Mutations in a minibinder against an NAD-dependent epimerase/dehydratase family protein

A tryptophan on a leucine-rich helix is the most distinctive residue of this site on an NAD-dependent epimerase/dehydratase family protein from Actinomycetota. The binder has 76 residues in four helices. All structures and binding outcomes here are computed, and none has been checked by experiment.

Target sequence: MLRYGAFYGPGATDDQLVLVRKGQFPLVGDGTGYASWVHLDDAASATVLAVEQMARGVFNIVDDEPAPESEWLPWLAACAGAKPPMRVPKWLARLLAGDVVVTMMTEGRGFSNAKAKRELGWEPRYPSWRQGFEEGLS

Starting binder sequence: DEDAFLRLFIRFLEALEEGDEEEQQKLFSFFDSLSPEEKEKLAKGIKKVREEDDDTGDRRFRRVKRMFIIAVIFQQ

Predicted complex (target, then binder):
């Protein structure tokens, strides 16, 4: 069983980059919710490895660096040539989007890929979203 | 007063849709500075407007809500 992180790469980030470039992608509260990213090419390579090896068990297919929104969103904005993201206070975000959406944005946890690396021999081309957002979006 | 807060909230929704960063930042700072009592009054006013059949206000609210939904889906 493969548990994929949030996908990025050509075709996967186009709509979100429109929001980022318009300054309309919110940084909610202190941006403490974690996301675990994976480039589409790395997700594909992990999938091939798991199928070829008939791998059993559960694998997290995520890069090496789970990160809070306060780190990855400003970097994504910088890579897109956009101004820094605007911060929306958590209470206001709840009024705008509801408690469930805000909980999902602010209380996410990061995941470890150690099992996938160890047991599949998986080596991400983009080990971090830092390089991936800079080099892997087009 | 409550009507003034609601007018500013509607202006805030417009600024978000228009991408008016200066107006957005000014209104965010204002709303963040409100007392807990004032925030509660604003929240009650917003809930009341959402319950009424107001096509203009409801359409703007839904568009802004979609911005957050897109954001949460992206990072999942």
């Amino acid at each position: 069983m493969l548990r994929y992180g949030a996908f990025y790469g050509p075709g996967a980030t186009d709509d979100q980059l429109v929001l980022v470039r318009k300054g309309q992608f919110p940084l909610v509260g202190d941006g403490t919710g974690y996301a675990s990213w994976v480039h589409l090419d790395d997700a594909a390579s992990a999938t091939v490895l798991a199928v070829e090896q008939m791998a059993r068990g559960v694998f997290n297919i995520v890069d090496d660096e789970p990160a809070p929104e306060s780190e990855w969103l400003p970097w994504l904005a910088a890579c897109a040539g956009a101004k820094p993201p605007m911060r929306v206070p958590k209470w206001l975000a709840r009024l705008l989007a509801g408690d469930v959406v805000v909980t999902m944005m602010t209380e996410g946890r990061g995941f470890s890929n150690a099992k996938a690396k160890r047991e599949l021999g998986w080596e991400p081309r983009y080990p971090s979203w830092r390089q991936g957002f800079e080099e892997g979006l087009s | 007063d409550e009507d003034a807060f609601l007018r500013l909230f509607i202006r805030f929704l417009e600024a978000l849709e228009e991408g008016d960063e200066e107006e957005q930042q000014k209104l965010f700072s204002f709303f963040d500075s409100l007392s807990p009592e004032e925030k509660e009054k604003l929240a009650k006013g917003i809930k009341k407007v959402r319950e009424e059949d107001d096509d203009t206000g409801d359409r703007r609210f839904r568009r802004v809500k979609r911005m957050f939904i897109i954001a949460v889906i992206f990072q999942q």

Each round mutates the parent sequence, meaning the best binder so far, and is judged against it.

Round 1 makes E17M/F68Y/Q75L. Binder Glu17 grazes target Gln24, Phe68 lies among target Pro26, Val28, Val88, Ala93, Leu96 and Ala97, and Gln75 rests on target Trp37 and Trp72. The combination is predicted to weaken binding and is dropped. No reliable complex emerges, so blame cannot be assigned.

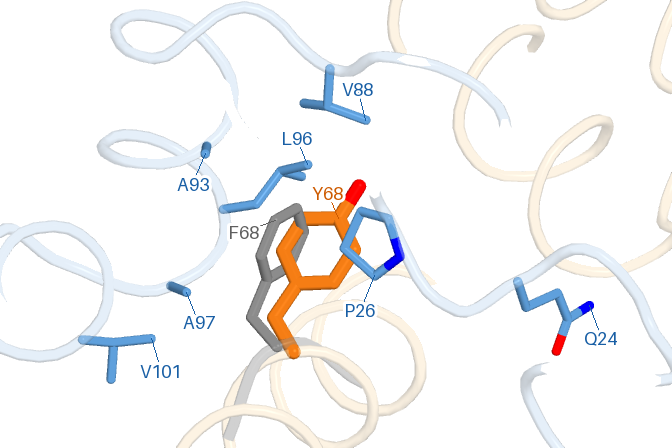
F68Y near target Pro26, Val88 and Leu96, with the old side chain gray, the new one orange and target residues blue. Throughout, dashed lines are the polar contacts of just the one model drawn; only those that persist from model to model count as bonds in the text.

Round 2 makes V72A in the fourth helix, where valine touches target Val101, Met104 and Met105. This is expected to help, and it enters the parent sequence. Alanine keeps both methionines, while binder Phe9 and Phe31 gain target Leu92. A smaller side chain may let the binder settle more comfortably.

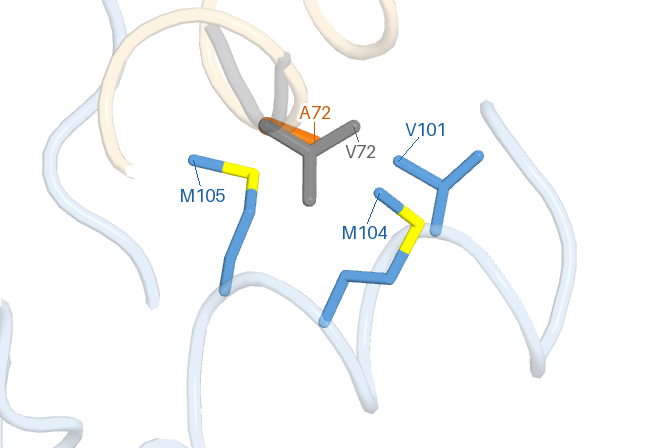
V72A beside target Val101, Met104 and Met105.

Round 3 tries F28A/Q75N. Binder Phe28 covers target Arg87, Val88 and Pro89, and Gln75 meets target Trp37, Trp72 and Met105. The pair is predicted to be harmless but brings no gain, and is left out. Ala28 retains only Pro89 and Asn75 only Trp72. New hydrogen bonds, from binder Gln24 to the target Arg87 backbone and binder Asp32 to target Trp91, may offset the lost packing.

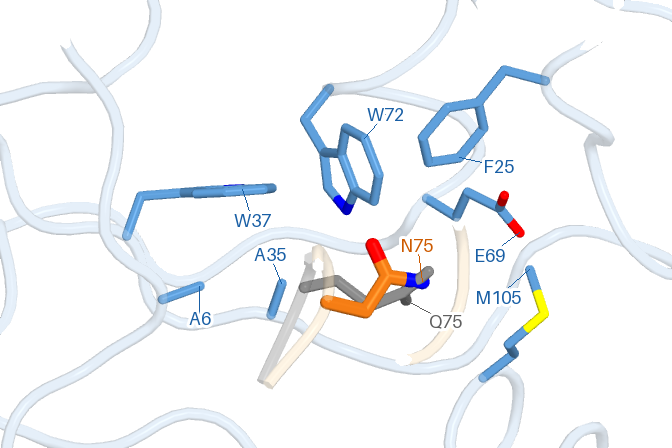
Q75N near target Trp37, Trp72 and Met105.

Round 4 introduces L13D at a first-helix leucine that only brushes target Leu96. Affinity is expected to fall, so leucine stays. Aspartate finds no stable partner, and binder Phe9 and Phe12 lose target Leu92. A charge beside this nonpolar patch probably disturbs its neighbors.

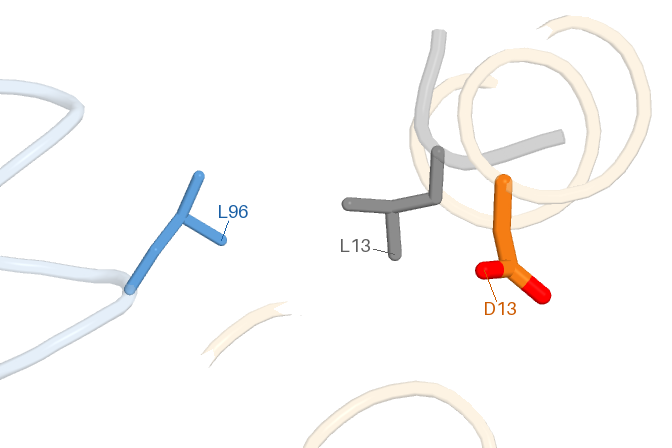
L13D beside target Leu96.

In round 5, M67I replaces a methionine lying against target Gln24. The computed effect is neutral, and the parent sequence stands. Isoleucine adds target Leu19, but binder Arg50 loses its hydrogen bond to the target Leu95 backbone, so gains and losses may cancel.

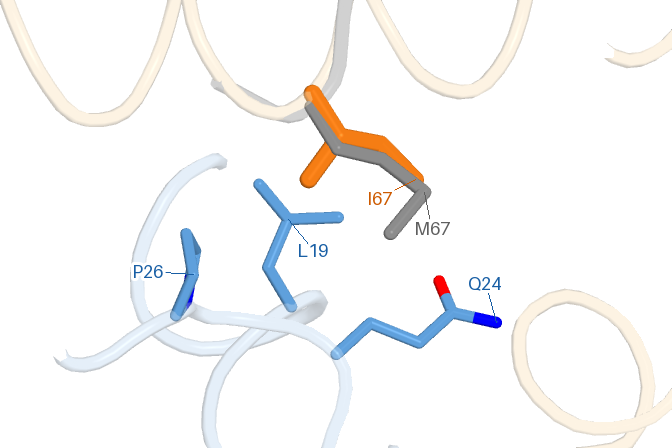
M67I near target Leu19 and Gln24.

Round 6 combines K39Y/L42F/I73F. Binder Lys39 and Leu42 both lean on target Trp91, and Ile73 just reaches target Met104. The set is computed to be unfavorable and is discarded. Both new rings on the third helix touch Trp91, Phe42 adds target Leu95, and Phe73 packs against Met104. However, binder Phe31 loses target Leu92 and binder Leu34 loses Trp91, suggesting that the added bulk displaces existing packing.

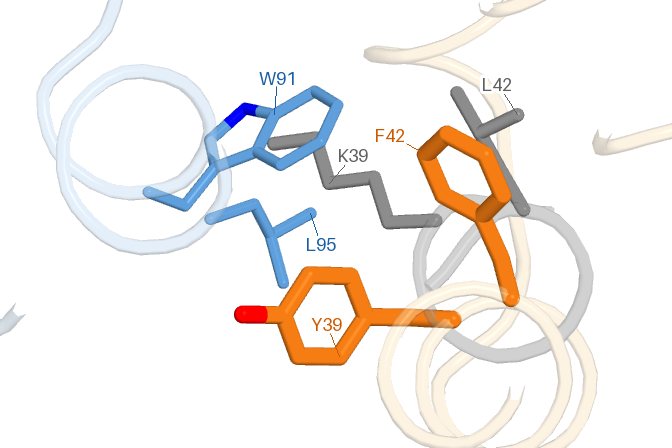
L42F and K39Y beside target Trp91 and Leu95.

Round 7 makes F9Y/E17D/F31V. Binder Phe9 touches target Leu92 and Leu96, Glu17 has a backbone-mediated hydrogen bond with target Gln24, and Phe31 touches Leu92. These mutations are expected to hurt and are not kept. The binder has no dependable placement. Altering both phenylalanines on Leu92 is a plausible cause, though neither change is isolated.

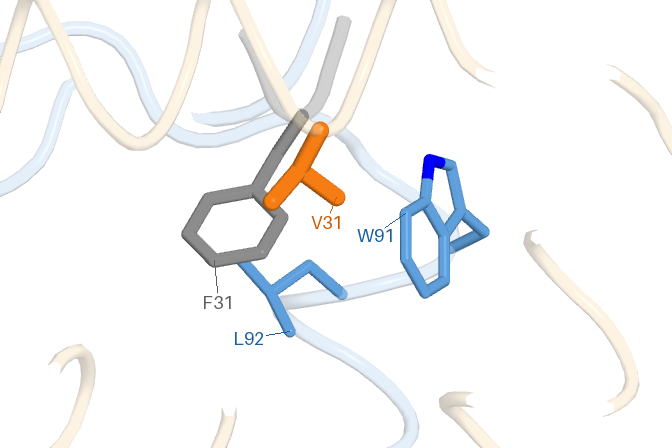
F31V near target Trp91 and Leu92.

Round 8 tests E21L/F31Y/F74T. Binder Glu21 lies against target Lys83, Phe31 against target Leu92, and Phe74 among target Thr13, Gln16, Phe25, Trp37 and Leu76. The trio is predicted to be very harmful and is rejected. Again the complex is too uncertain to interpret. This round and the previous one both alter Phe31, which casts suspicion on that change without proving its role.

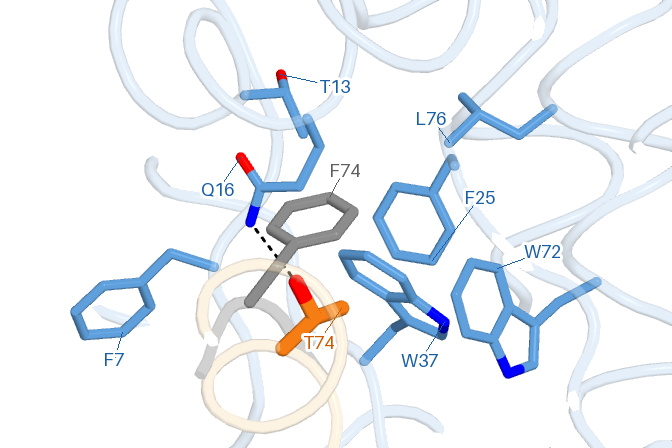
F74T near target Gln16, Phe25 and Trp37.

Round 9 makes F28V alone, replacing the ring over target Arg87, Val88 and Pro89. It is predicted to strengthen binding greatly and joins the parent sequence. Valine keeps only Pro89, while binder Leu16 gains target Leu96 and binder Asp32 hydrogen-bonds to target Trp91. That bond also appeared with Ala28, so removing the ring may make room for it. Valine perhaps fills the space better than alanine, although alanine was never tried alone.

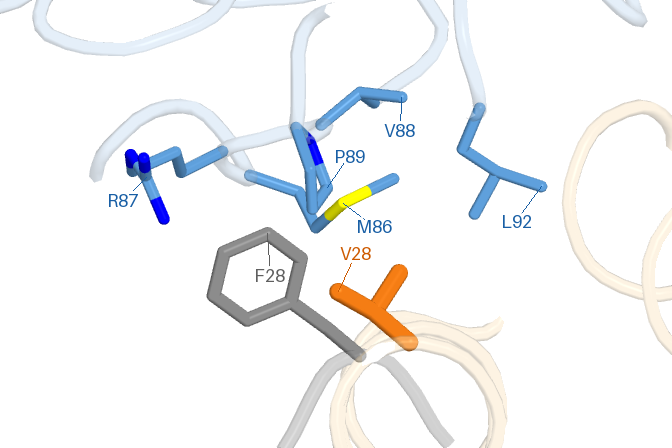
F28V beside target Arg87, Val88 and Pro89.

Round 10 returns to F68Y, now by itself, in the hollow formed by target Pro26, Val28, Val88, Ala93, Leu96 and Ala97. Predicted binding is about the same, and phenylalanine remains. Tyrosine loses Val28 and Val88 but holds the rest. The hollow apparently tolerates a hydroxyl in this parent sequence, so round 1 cannot simply be blamed on it.

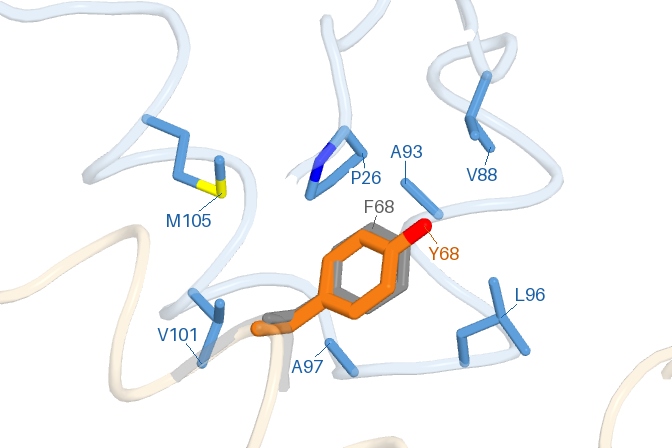
F68Y among target Pro26, Ala93, Leu96 and Ala97.

In round 11, Q25L changes a glutamine that skims target Met86. It is expected neither to help nor to hurt, and is set aside. Leucine makes equally marginal contact, suggesting that this position lies too far out to matter much.

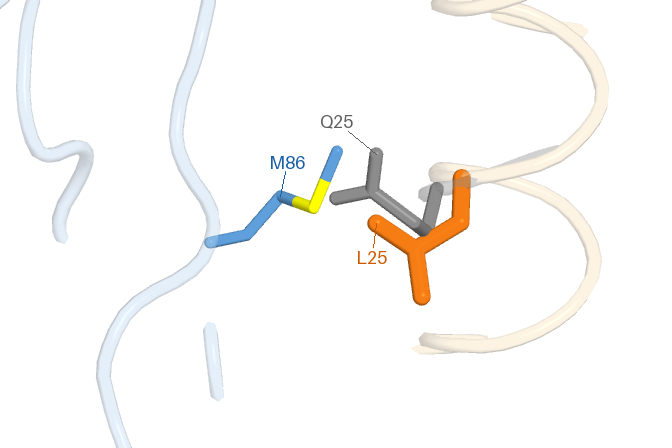
Q25L near target Met86.

Round 12 makes I70L, where isoleucine packs against target Leu19. The swap is computed to be neutral and is not adopted. Leucine makes the same contact, so either branching pattern seems to fit.

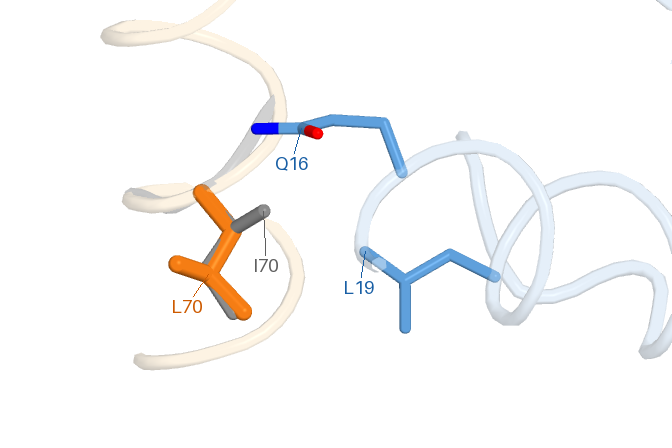
I70L beside target Gln16 and Leu19.

Round 13 applies L16V to a leucine touching target Leu96. Little change in affinity is expected, and the parent sequence is retained. Valine trades Leu96 for target Met86 and a backbone-mediated hydrogen bond with target Gln24, apparently an even exchange.

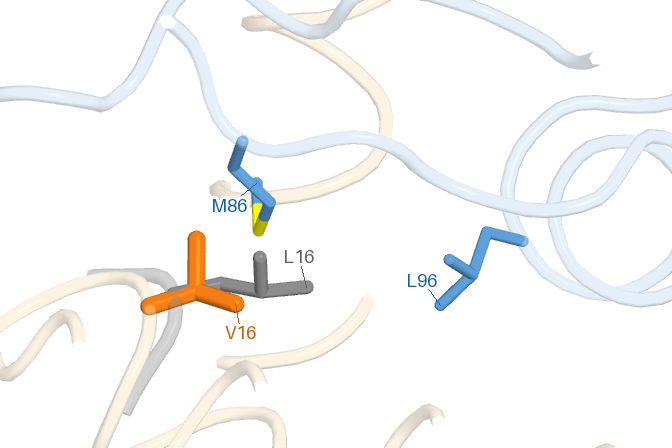
L16V near target Met86 and Leu96.

Round 14 tries A72M at the alanine facing target Met104 and Met105. This is expected to reduce affinity, so alanine stays. Methionine also reaches target Val101, as the original valine did, while binder Leu16 loses target Leu96. Both larger residues fare worse than alanine, pointing to limited room despite the nonpolar surroundings.

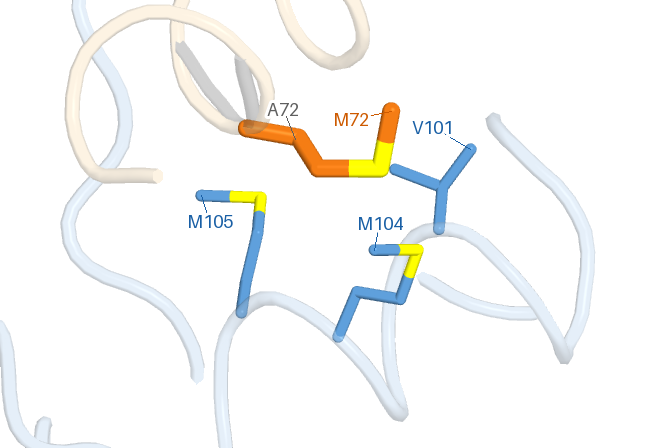
A72M beside target Val101, Met104 and Met105.

Round 15 makes D32E. The aspartate touches target Pro89 and hydrogen-bonds to target Trp91. The mutation is predicted to be harmless, without benefit, and is not carried forward. Glutamate keeps Pro89 but loses the hydrogen bond, so that bond alone is unlikely to explain the large gain in round 9.

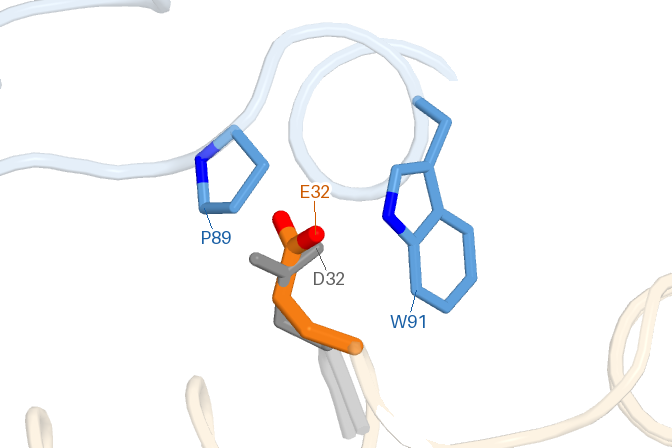
D32E near target Pro89 and Trp91.

Round 16 pairs I46V/F74P. Binder Ile46 grazes target Leu95, and Phe74, just past the fourth helix, contacts target Thr13, Gln16, Phe25, Trp37 and Leu76. The pair is computed to be favorable, and both mutations are kept. Val46 remains marginal, while Pro74 sits against target Trp37 and Trp72, and binder Val28 gains target Leu92. Proline often packs well on aromatic rings and may stiffen the tail, but its share of the gain is not isolated.

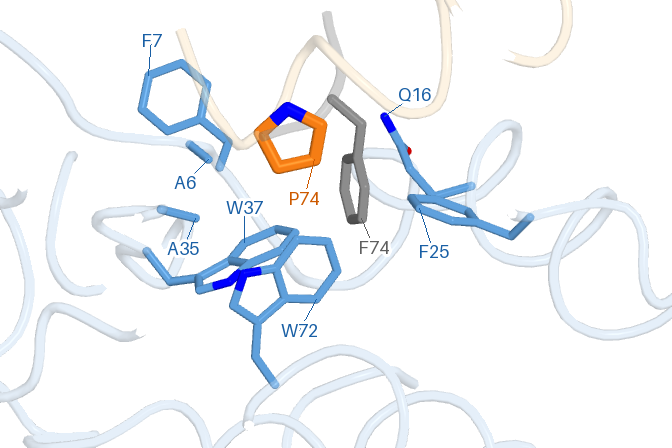
F74P near target Phe25, Trp37 and Trp72.

Round 17 makes E21Q/Q24I/R50K. Binder Glu21 touches target Lys83, binder Gln24 touches target Met86, and binder Arg50 hydrogen-bonds to the backbone of target Leu95 and Leu96. Together they are expected to enhance affinity, and all enter the parent sequence. Gln21 hydrogen-bonds to the backbone of target Gly23 and Pro84 and packs against Gly23 and Met86. Ile24 stays on Met86, and Lys50 keeps the Leu95 bond. An amide can donate to backbone carbonyls where a carboxylate cannot, and isoleucine suits a methionine neighbor, so either may contribute.

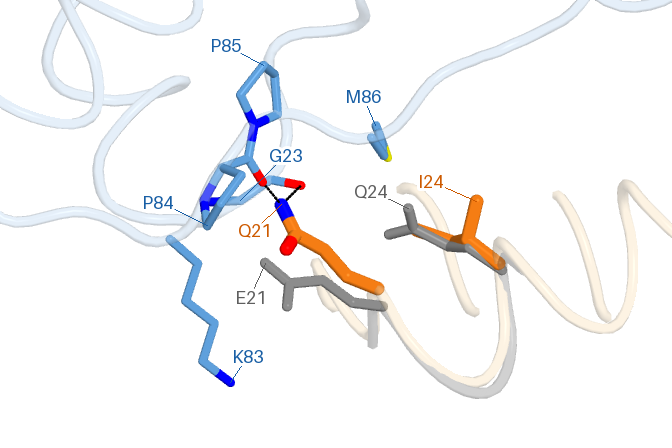
E21Q and Q24I near target Gly23, Pro84 and Met86.

Round 18 tests Q75N alone. The glutamine now hydrogen-bonds to the backbone of target Gly33 and Met105 and touches target Ala35, Trp72 and Met105. No appreciable change in binding is predicted, and glutamine is retained. Asparagine bonds instead to the target Tyr34 backbone and packs against target Met104 and Met105, suggesting that either amide can find a partner here.

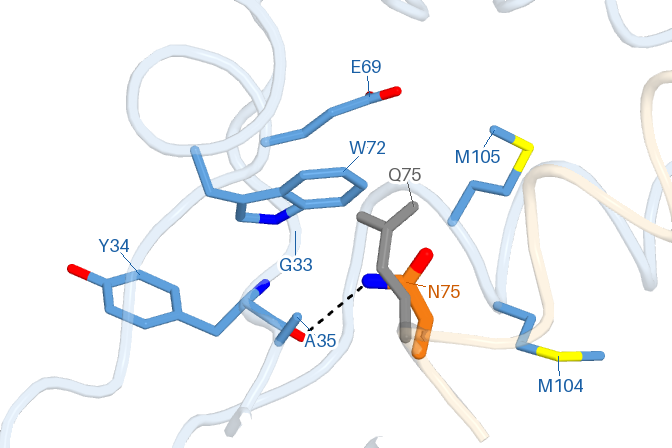
Q75N near target Gly33, Tyr34 and Met105.

The best design is that of round 17, carrying E21Q/Q24I/F28V/I46V/R50K/V72A/F74P. Its modelled interface is confident, and it is predicted to bind far better than the starting binder.

Final binder sequence: DEDAFLRLFIRFLEALEEGDQEEIQKLVSFFDSLSPEEKEKLAKGVKKVKEEDDDTGDRRFRRVKRMFIIAAIPQQ

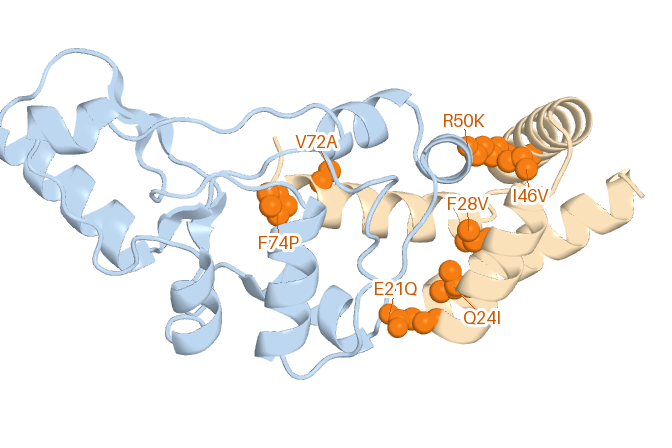
The final complex, with the target pale blue, the binder pale orange and side chains that differ from the start as orange spheres.

The predictions favor a nonpolar face against target Trp91, Leu92, Leu95 and Leu96, supplied by binder Phe9, Phe12, Leu16, Phe31 and Leu42, with phenylalanine or tyrosine at binder position 68 beside target Pro26 and Ala93. The clearest preferences are for modest size: valine at binder position 28 against target Pro89, and alanine at 72 against target Met105. With credit shared among accompanying mutations, they also favor binder Pro74 against target Trp37 and Trp72, Ile24 against target Met86, and Gln21 within reach of the target backbone. Either amide serves at binder position 75, and positions 16, 32, 67 and 70 accept conservative swaps. They argue against aspartate at binder position 13, larger residues at 72, the original ring at 28, and aromatics added together at 39, 42 and 73, and they counsel caution in replacing Phe31.